# Nanobody substitutions at the interface with an arginine transporter

The target was an arginine transporter from Alphaproteobacteria, possibly a single domain of it.

Target sequence: MKTFAFAAALAVFSVPVIEAHAGPIESACLRSDRPGASRGLCGCIQNAADLTLTRGDQKQAARFFRDPHEAQEVRQSDRRRDAAFWERYRRFGATAEAFCS

Starting nanobody, numbered sequentially along the chain: EVQLVESGGGLVQAGGSLRLFCAASGFTLSDYDTAWLRQAPGKRREWVAYITYDGSTDTADSVRDRFTISRDNAKNTVSLQMNSLKPEDTAIYFCAAGRYLIPDPGGVYLLAAHWGQGTQVTVSS

Backbone model:
């Protein structure tokens, strides 16, 4: 039933696209144990990721959302090889902090 | 009313110790990720230490082994024990509690956060 009520009401139907909008950052956020993780907050974080991170970046960053200590540990071991990623990731974090309340 | 209030700042000699406190009212700190940040005159604000909702902690490299963050759920406070203080530690120290901490190798980002007004720490040589 996949369907095309979606095509008939273009402005109205984004409903079945829940799966199409559940990017890796939003999914990791929603699956976290955090009492503060909500669809609104997690969706906002994903929007910030879409503006600042490549698709591959988002898959890597989703691992840090499951374990915050992993990002801190990696900064010490691979920073030079990953400099471009970490610059984009820093912009992502700043963007999310500024716009997701 | 939601509030975070820092205390425990002051003047201390190099090599000394100081304990900062962050007291929350109107919300429960163990539901939040809480961080201490500091800002020295003319410098960017930098993170110092954080404690997540589930009790995991980390500290910035510049203060590792000297500063320890902890949380007292019964008192609804987070504290920062600062040992072996150096003049470089002079700053306004801020407490912040966010619903989501985004980790970053050079810092932390706190979303939907409550912030305290800060407490001055001055370390004399």
């Amino acid at each position: 039933m996949k369907t095309f009520a979606f095509a008939a009401a273009l402005a109205v139907f984004s409903v079945p696209v829940i799966e199409a909008h559940a990017g890796p950052i939003e999914s990791a956020c929603l699956r976290s144990d955090r009492p503060g993780a909500s669809r609104g907050l997690c969706g906002c974080i994903q929007n910030a990721a879409d503006l600042t991170l490549t698709r591959g970046d988002q898959k890597q960053a989703a691992r840090f959302f499951r374990d915050p200590h992993e990002a801190q540990e990696v900064r010490q071991s691979d920073r030079r090889r990953d400099a471009a990623f970490w610059e984009r990731y820093r912009r992502f974090g700043a963007t999310a902090e500024a716009f997701c309340s | 009313e939601v509030q975070l209030v820092e205390s425990g700042g002051g003047l201390v000699q190099a090599g000394g110790s100081l304990r900062l406190f962050c007291a929350a009212s109107g919300f429960t700190l163990s539901d939040y990720d809480t961080a201490w940040l500091r800002q020295a005159p003319g410098k960017r604000r930098e993170w110092v230490a954080y404690i997540t909702y589930d009790g995991s902690t980390d500290t910035a490299d510049s203060v590792r082994d000297r500063f320890t963050i902890s949380r007292d759920n019964a008192k609804n406070t987070v504290s920062l024990q600062m040992n072996s203080l150096k003049p470089e530690d002079t700053a306004i120290y801020f407490c912040a509690a966010g619903r989501y901490l985004i980790p970053d190798p050079g810092g932390v980002y706190l979303l939907a956060a409550h912030w305290g007004q800060g407490t001055q720490v001055t370390v004399s040589s």

All structures and binding outcomes described here came from computation rather than experiment.

## The CDR3 loop

Trial 1 introduced p.Tyr100Lys, and the variant was predicted to bind far less tightly than the starting design. Tyr100 had rested against target Cys29, Arg34, Leu41, Ile45 and Phe65, whereas the lysine variant could not be placed reliably. Replacing an aromatic ring with a positive charge probably suited neither this largely nonpolar patch nor its arginine. The start remained the working design.

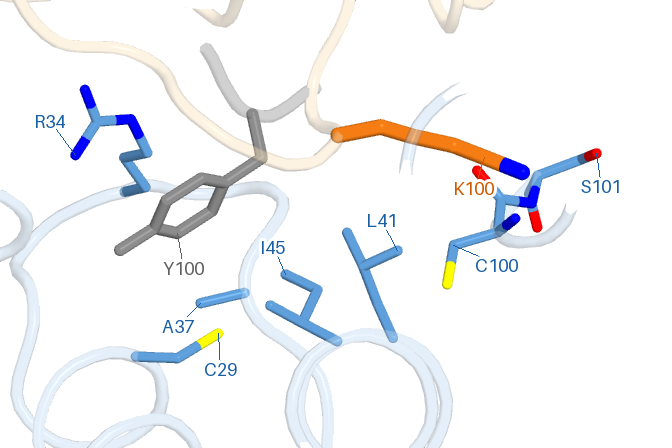
The p.Tyr100Lys variant laid onto the earlier pose near target Cys29, Arg34, Leu41 and Ile45, with the old side chain gray, the new one orange and target residues blue. Dashes in these pictures mark polar contacts in a single prediction; the discussion ignores those that don't recur across predictions.

In trial 2, p.Leu110Glu appeared to impair predicted binding severely and was dropped. Leu110 had made a backbone hydrogen bond to target Glu97. The variant gave no dependable model of the complex, but repulsion between the two glutamates was a plausible cause.

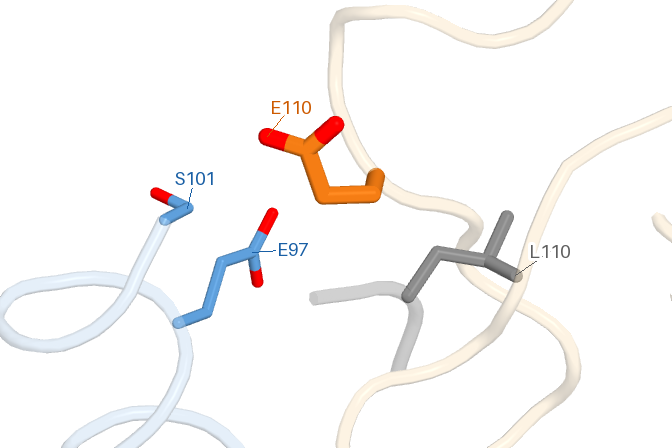
The p.Leu110Glu substitution beside target Glu97 and Ser101.

For trial 3, p.Arg99Phe + p.Pro105Asp, the prediction was a large loss of affinity. Arg99 had touched target Gly36, while Pro105 had lain against target Arg75 and Trp86, with a backbone hydrogen bond to the former. The variant's position on the target was uncertain, and neither substitution could be blamed separately. Both were discarded.

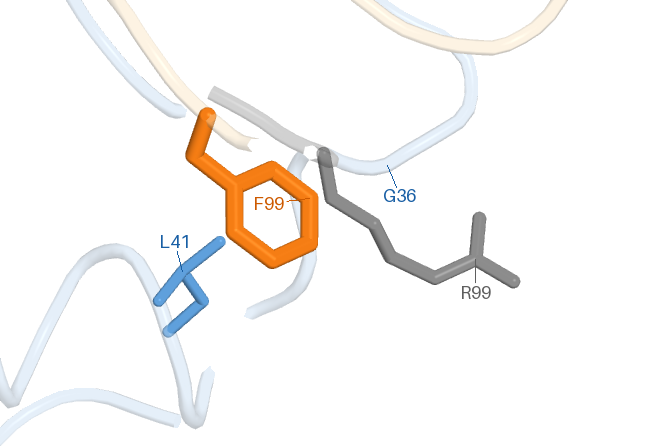
The p.Arg99Phe substitution, with the variant laid onto the earlier pose, near target Gly36 and Leu41.

In trial 4, computed binding strength for p.Leu111Val was higher than for the working design. Leu111 had contacted target Leu41, Ile45, Ala96, Glu97 and Cys100, and valine kept only Leu41, Ala96 and Cys100. The shorter, branched side chain may have fitted more comfortably against these mostly nonpolar residues, although the contacts alone did not explain the gain. Val111 was carried forward.

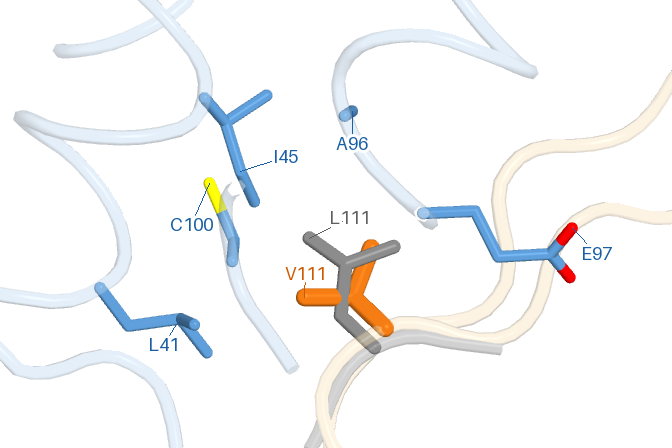
The p.Leu111Val substitution among target Leu41, Ile45, Ala96, Glu97 and Cys100.

## CDR1 and the C-terminal stretch of CDR3

Taken together, p.Asp33Gln + p.Tyr109Met in trial 5 were expected to make the nanobody bind much less tightly. Binder Asp33, in CDR1, had formed a salt bridge with target Arg34, and Tyr109 had covered target Arg90, Gly93, Ala94 and Glu97. No trustworthy arrangement emerged for the variant. Losing the charge pair, the ring or both could have been responsible, and the working design stood.

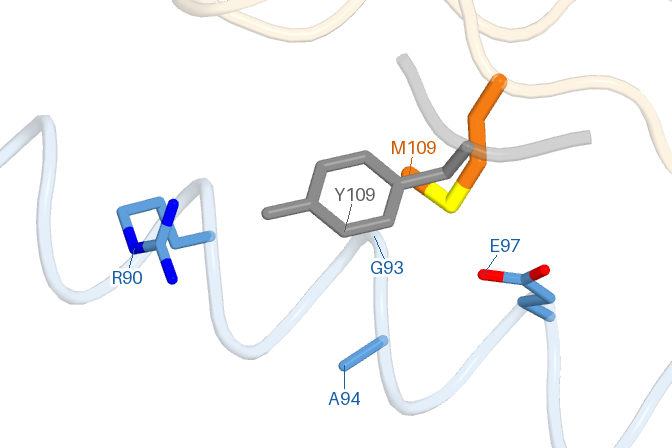
The p.Tyr109Met substitution beside target Arg90, Gly93, Ala94 and Glu97.

In trial 6, p.Ala112Gly appeared to improve modelled binding. Both alanine and glycine only grazed target Cys100 and Ser101. Elsewhere, however, binder Asp33 gained packing against target Arg34, and binder Tyr100 reached target Ala37. Glycine's small size and backbone freedom may have let the nanobody settle more closely. Gly112 joined Val111 in the working design.

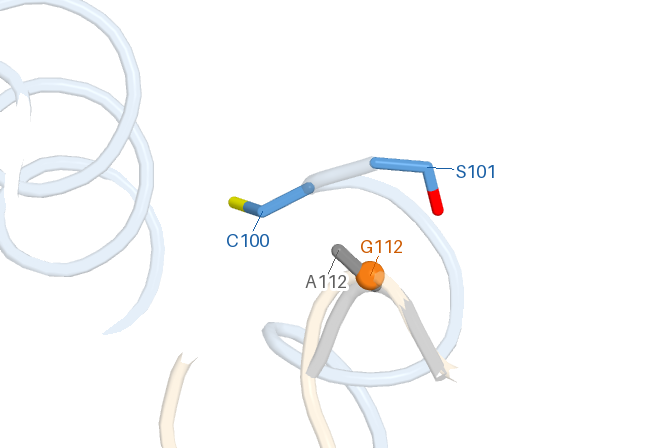
The p.Ala112Gly substitution next to target Cys100 and Ser101.

Trial 7, p.Gly112Ile, brought a large predicted loss of affinity. Where glycine had made little contact, isoleucine gained a backbone hydrogen bond to target Ser101, but binder Tyr100 lost target Ala37. Since glycine outranked both alanine and isoleucine, compactness or flexibility probably mattered more here than an added bond. Gly112 stayed.

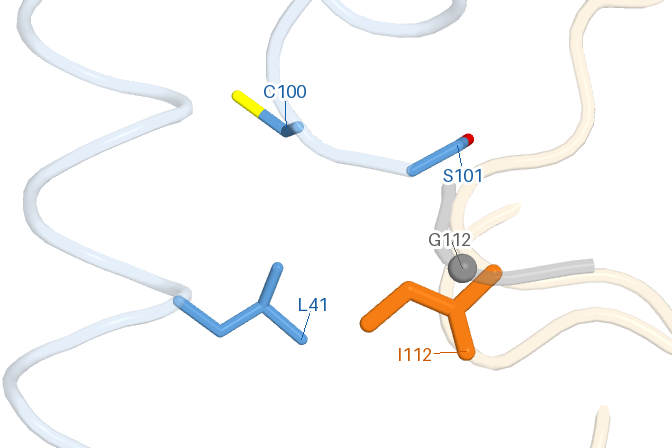
The p.Gly112Ile substitution near target Leu41, Cys100 and Ser101.

In trial 8, predicted binding strength for p.Tyr109Ile was lower than for the working design. Tyrosine had stretched along a target helix over Arg90, Gly93, Ala94 and Glu97, while isoleucine reached only Gly93 and Glu97. Glycine and alanine leave a shallow surface on a helix, which a flat ring probably covered better than a branched chain. The substitution was not kept.

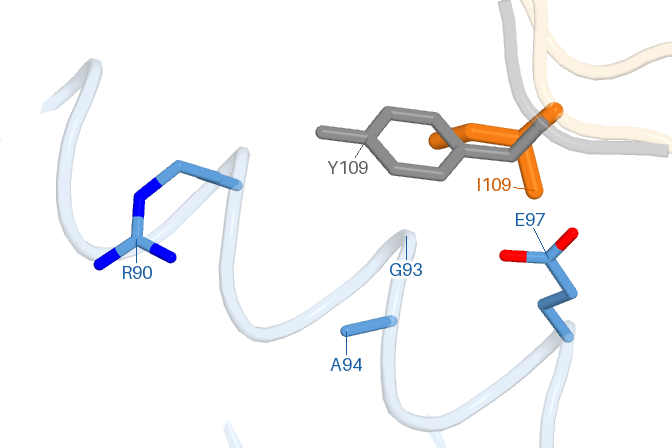
The p.Tyr109Ile substitution with target Arg90, Gly93, Ala94 and Glu97.

The p.Tyr109Gln variant of trial 9 was predicted to bind less tightly than the working design and was set aside. Of the tyrosine's partners, glutamine retained only target Gly93, and binder Leu110 lost its backbone hydrogen bond to target Glu97. Binder Asp58 gained packing and a hydrogen bond with target His69, apparently too little to offset the reduced coverage of the helix.

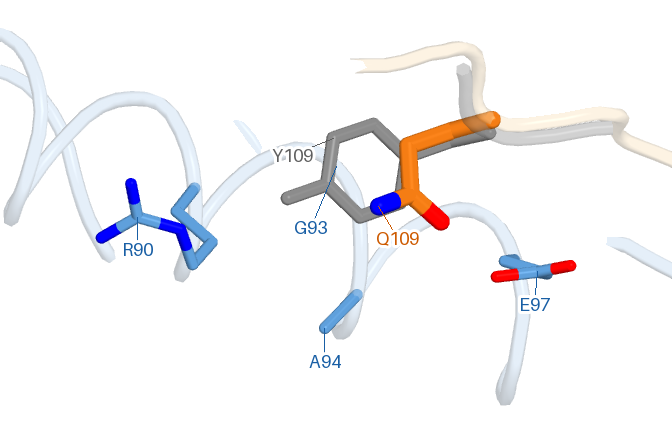
The p.Tyr109Gln substitution alongside target Arg90, Gly93, Ala94 and Glu97.

## CDR2 and CDR1

In trial 10, p.Tyr53Arg in CDR2 appeared to impair computed binding greatly. Tyr53 had hydrogen-bonded to the backbone of target Ser32 and leaned on the target loop formed by Asp33, Arg34 and Pro35. Arginine touched only Arg34, bringing two positive charges together. Repulsion and lost packing were the likely costs, and Tyr53 was retained.

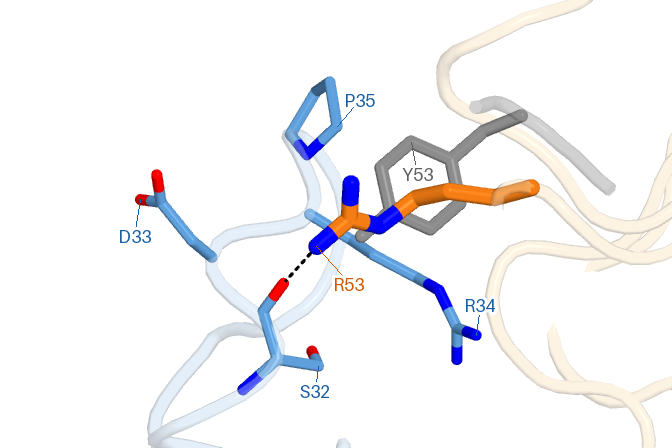
The p.Tyr53Arg substitution near target Ser32, Asp33, Arg34 and Pro35.

For trial 11, p.Asp31Leu + p.Asp58Tyr, the predicted outcome was a gain of affinity. In CDR1, Leu31 touched target Pro35 as aspartate had, but offered its ring a nonpolar partner. In CDR2, Asp58 had merely brushed target Gln72, whereas Tyr58 lay against target Pro68 and His69. Target Gln72 also gained packing from binder Tyr50 and a backbone hydrogen bond from binder Asp104. Better nonpolar contact at either site might have helped, but neither substitution was tested alone. Both entered the working design.

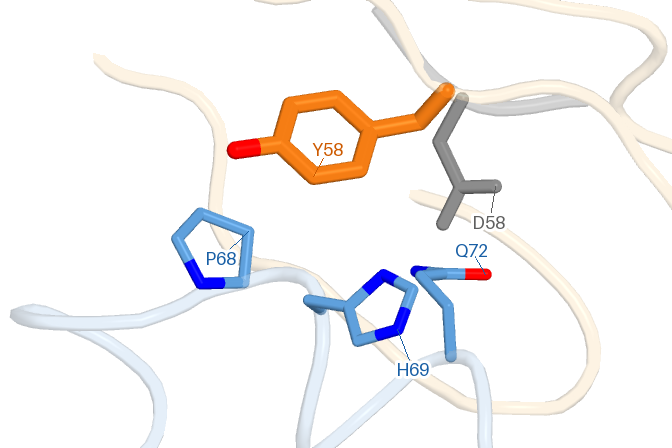
The p.Asp58Tyr substitution beside target Pro68, His69 and Gln72.

## The target's Gly93 helix and Arg34 loop

In trial 12, modelled binding strength for p.Tyr109Leu was far lower than for the working design. Leucine kept target Gly93 and Glu97 but missed Arg90 and Ala94, and binder Arg44 came close to the like charge of target Arg90. Binder Tyr50 and Asp104 also lost their contacts with target Gln72. As with isoleucine, hydrophobicity seemed no replacement for the ring's reach, and Tyr109 stayed.

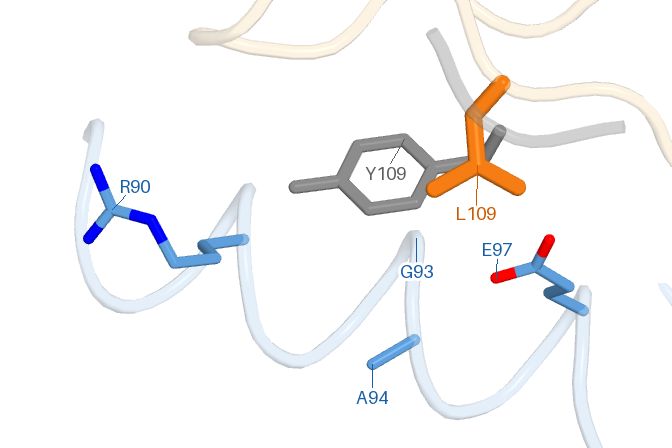
The p.Tyr109Leu substitution near target Arg90, Gly93, Ala94 and Glu97.

Taken alone in trial 13, p.Asp33Gln gave a variant expected to bind far less tightly than the working design. Binder Asp33 had packed against target Arg34 and formed a salt bridge with it, while neutral glutamine scarcely reached it. This pointed to a need for the negative charge and suggested that the substitution had contributed to the loss in trial 5. Aspartate was retained.

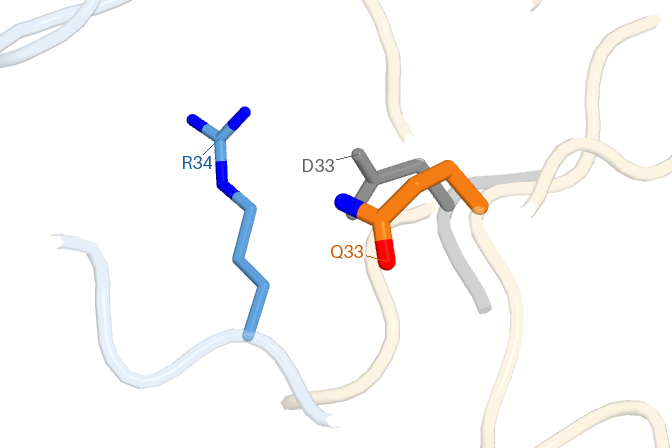
The binder's p.Asp33Gln substitution beside target Arg34.

In trial 14, p.Asp104His in CDR3 appeared to have essentially no effect on predicted binding. Histidine preserved the backbone hydrogen bond to target Gln72 and the packing against target Tyr89, and added contact with target Arg90. A bond made through the backbone need not depend on the side chain, which may explain the tolerance. The working design kept Asp104.

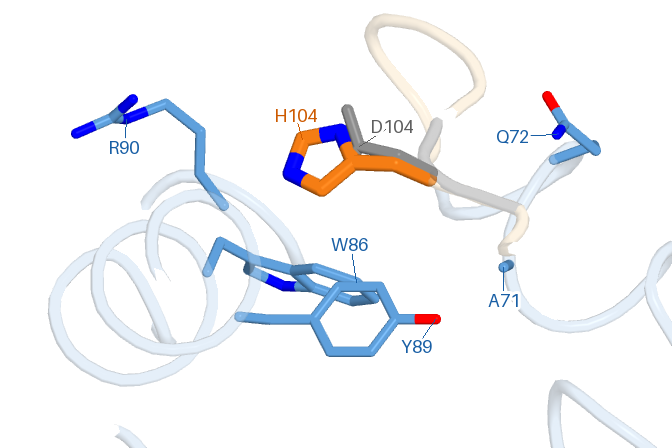
The p.Asp104His substitution among target Ala71, Gln72, Trp86, Tyr89 and Arg90.

Trial 15, p.Tyr53His, gave a predicted loss of affinity and was not adopted. Histidine still lay against target Asp33 and Arg34, but it missed Pro35, and the hydrogen bond moved from the backbone of target Ser32 to that of target Asp33. Both replacements at this position had lost target Pro35, suggesting that tyrosine's span across the loop mattered.

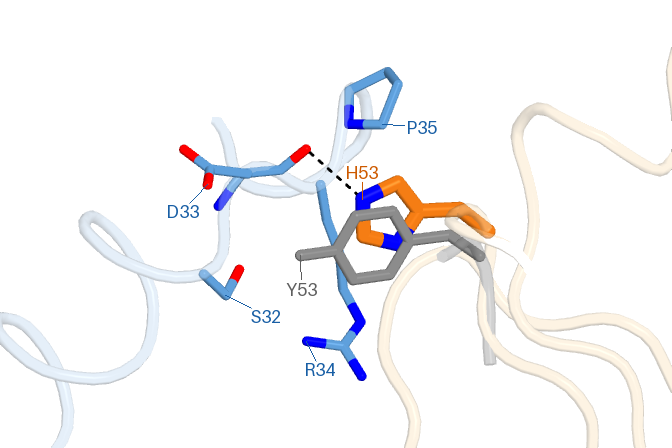
The p.Tyr53His substitution with target Ser32, Asp33, Arg34 and Pro35.

## The N-terminal stretch of CDR3

In trial 16, computed binding strength for p.Ile102Lys was much lower than for the working design. Ile102 had nestled against target Phe65 and Phe92, and no reliable binding geometry was found with lysine. Burying a charge against these nonpolar rings was probably costly, and isoleucine stayed.

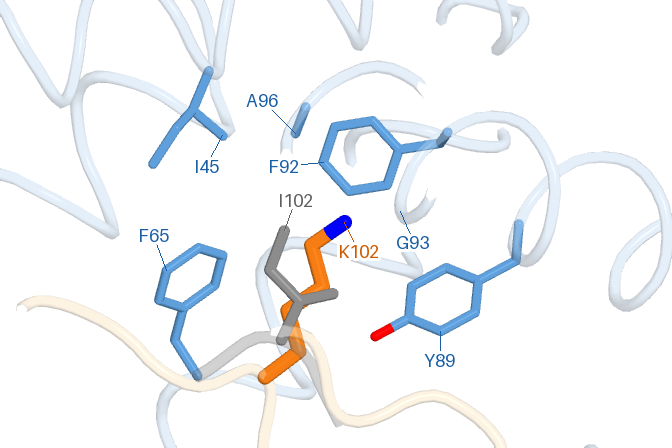
The p.Ile102Lys substitution near target Ile45, Phe65, Tyr89 and Phe92.

The p.Arg99Pro + p.Pro105Asp variant of trial 17 was predicted to bind far less tightly than the working design. Pro99 kept arginine's contacts with target Gly36 and Leu41 but lost its hydrogen bond to the backbone of target Ser101. Asp105 gave up proline's packing against target Val74, Arg79 and Trp86 and formed a salt bridge with target Arg75, as did binder Asp104. Adding one proline and removing another may have reshaped CDR3 at a cost that outweighed the new charge pairs. The two effects could not be separated, and neither substitution was kept.

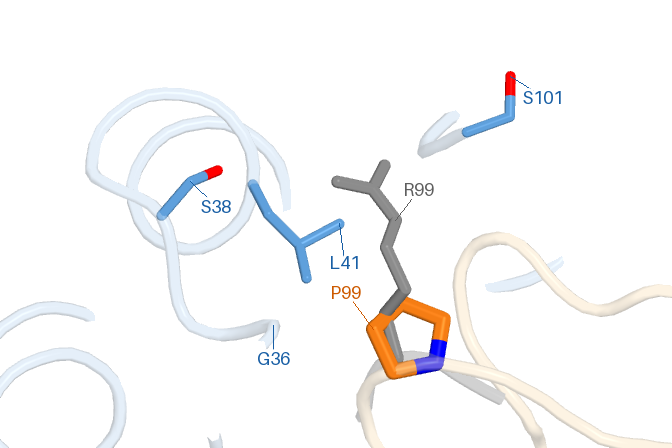
The p.Arg99Pro substitution beside target Gly36, Ser38, Leu41 and Ser101.

## The whole interface

The best design overall came from trial 11 and carried p.Asp31Leu + p.Asp58Tyr + p.Leu111Val + p.Ala112Gly. It was predicted to bind far better than the start, and its interface was modelled with confidence.

Final sequence: EVQLVESGGGLVQAGGSLRLFCAASGFTLSLYDTAWLRQAPGKRREWVAYITYDGSTYTADSVRDRFTISRDNAKNTVSLQMNSLKPEDTAIYFCAAGRYLIPDPGGVYLVGAHWGQGTQVTVSS

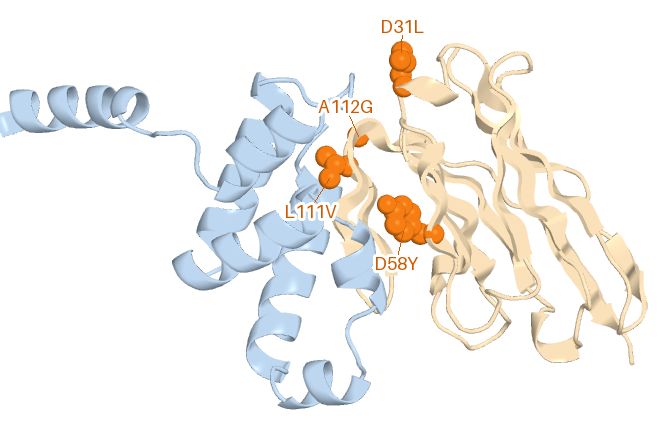
The final complex, with the target pale blue, the binder pale orange and the side chains that differ from the start as orange spheres.

The predictions favored a hydrophobic CDR3 core, with aromatic Tyr100, aliphatic Ile102 and compact Val111 together covering target Leu41, Ile45, Phe65 and Phe92. Around it, they preferred an acidic binder residue 33 facing target Arg34, tyrosine at 53 across the same target loop, tyrosine at 109 along the target's Gly93 helix, and glycine at 112. Binder Leu31 and Tyr58 were favored as a pair, while position 104 accepted either aspartate or histidine.

The predictions disfavored positive charge at binder positions 53, 100 and 102, glutamate at 110, bulk at 112, and the nonaromatic replacements tried at 109. Replacing binder Arg99 and Pro105 together also fared badly both times, even when new salt bridges formed.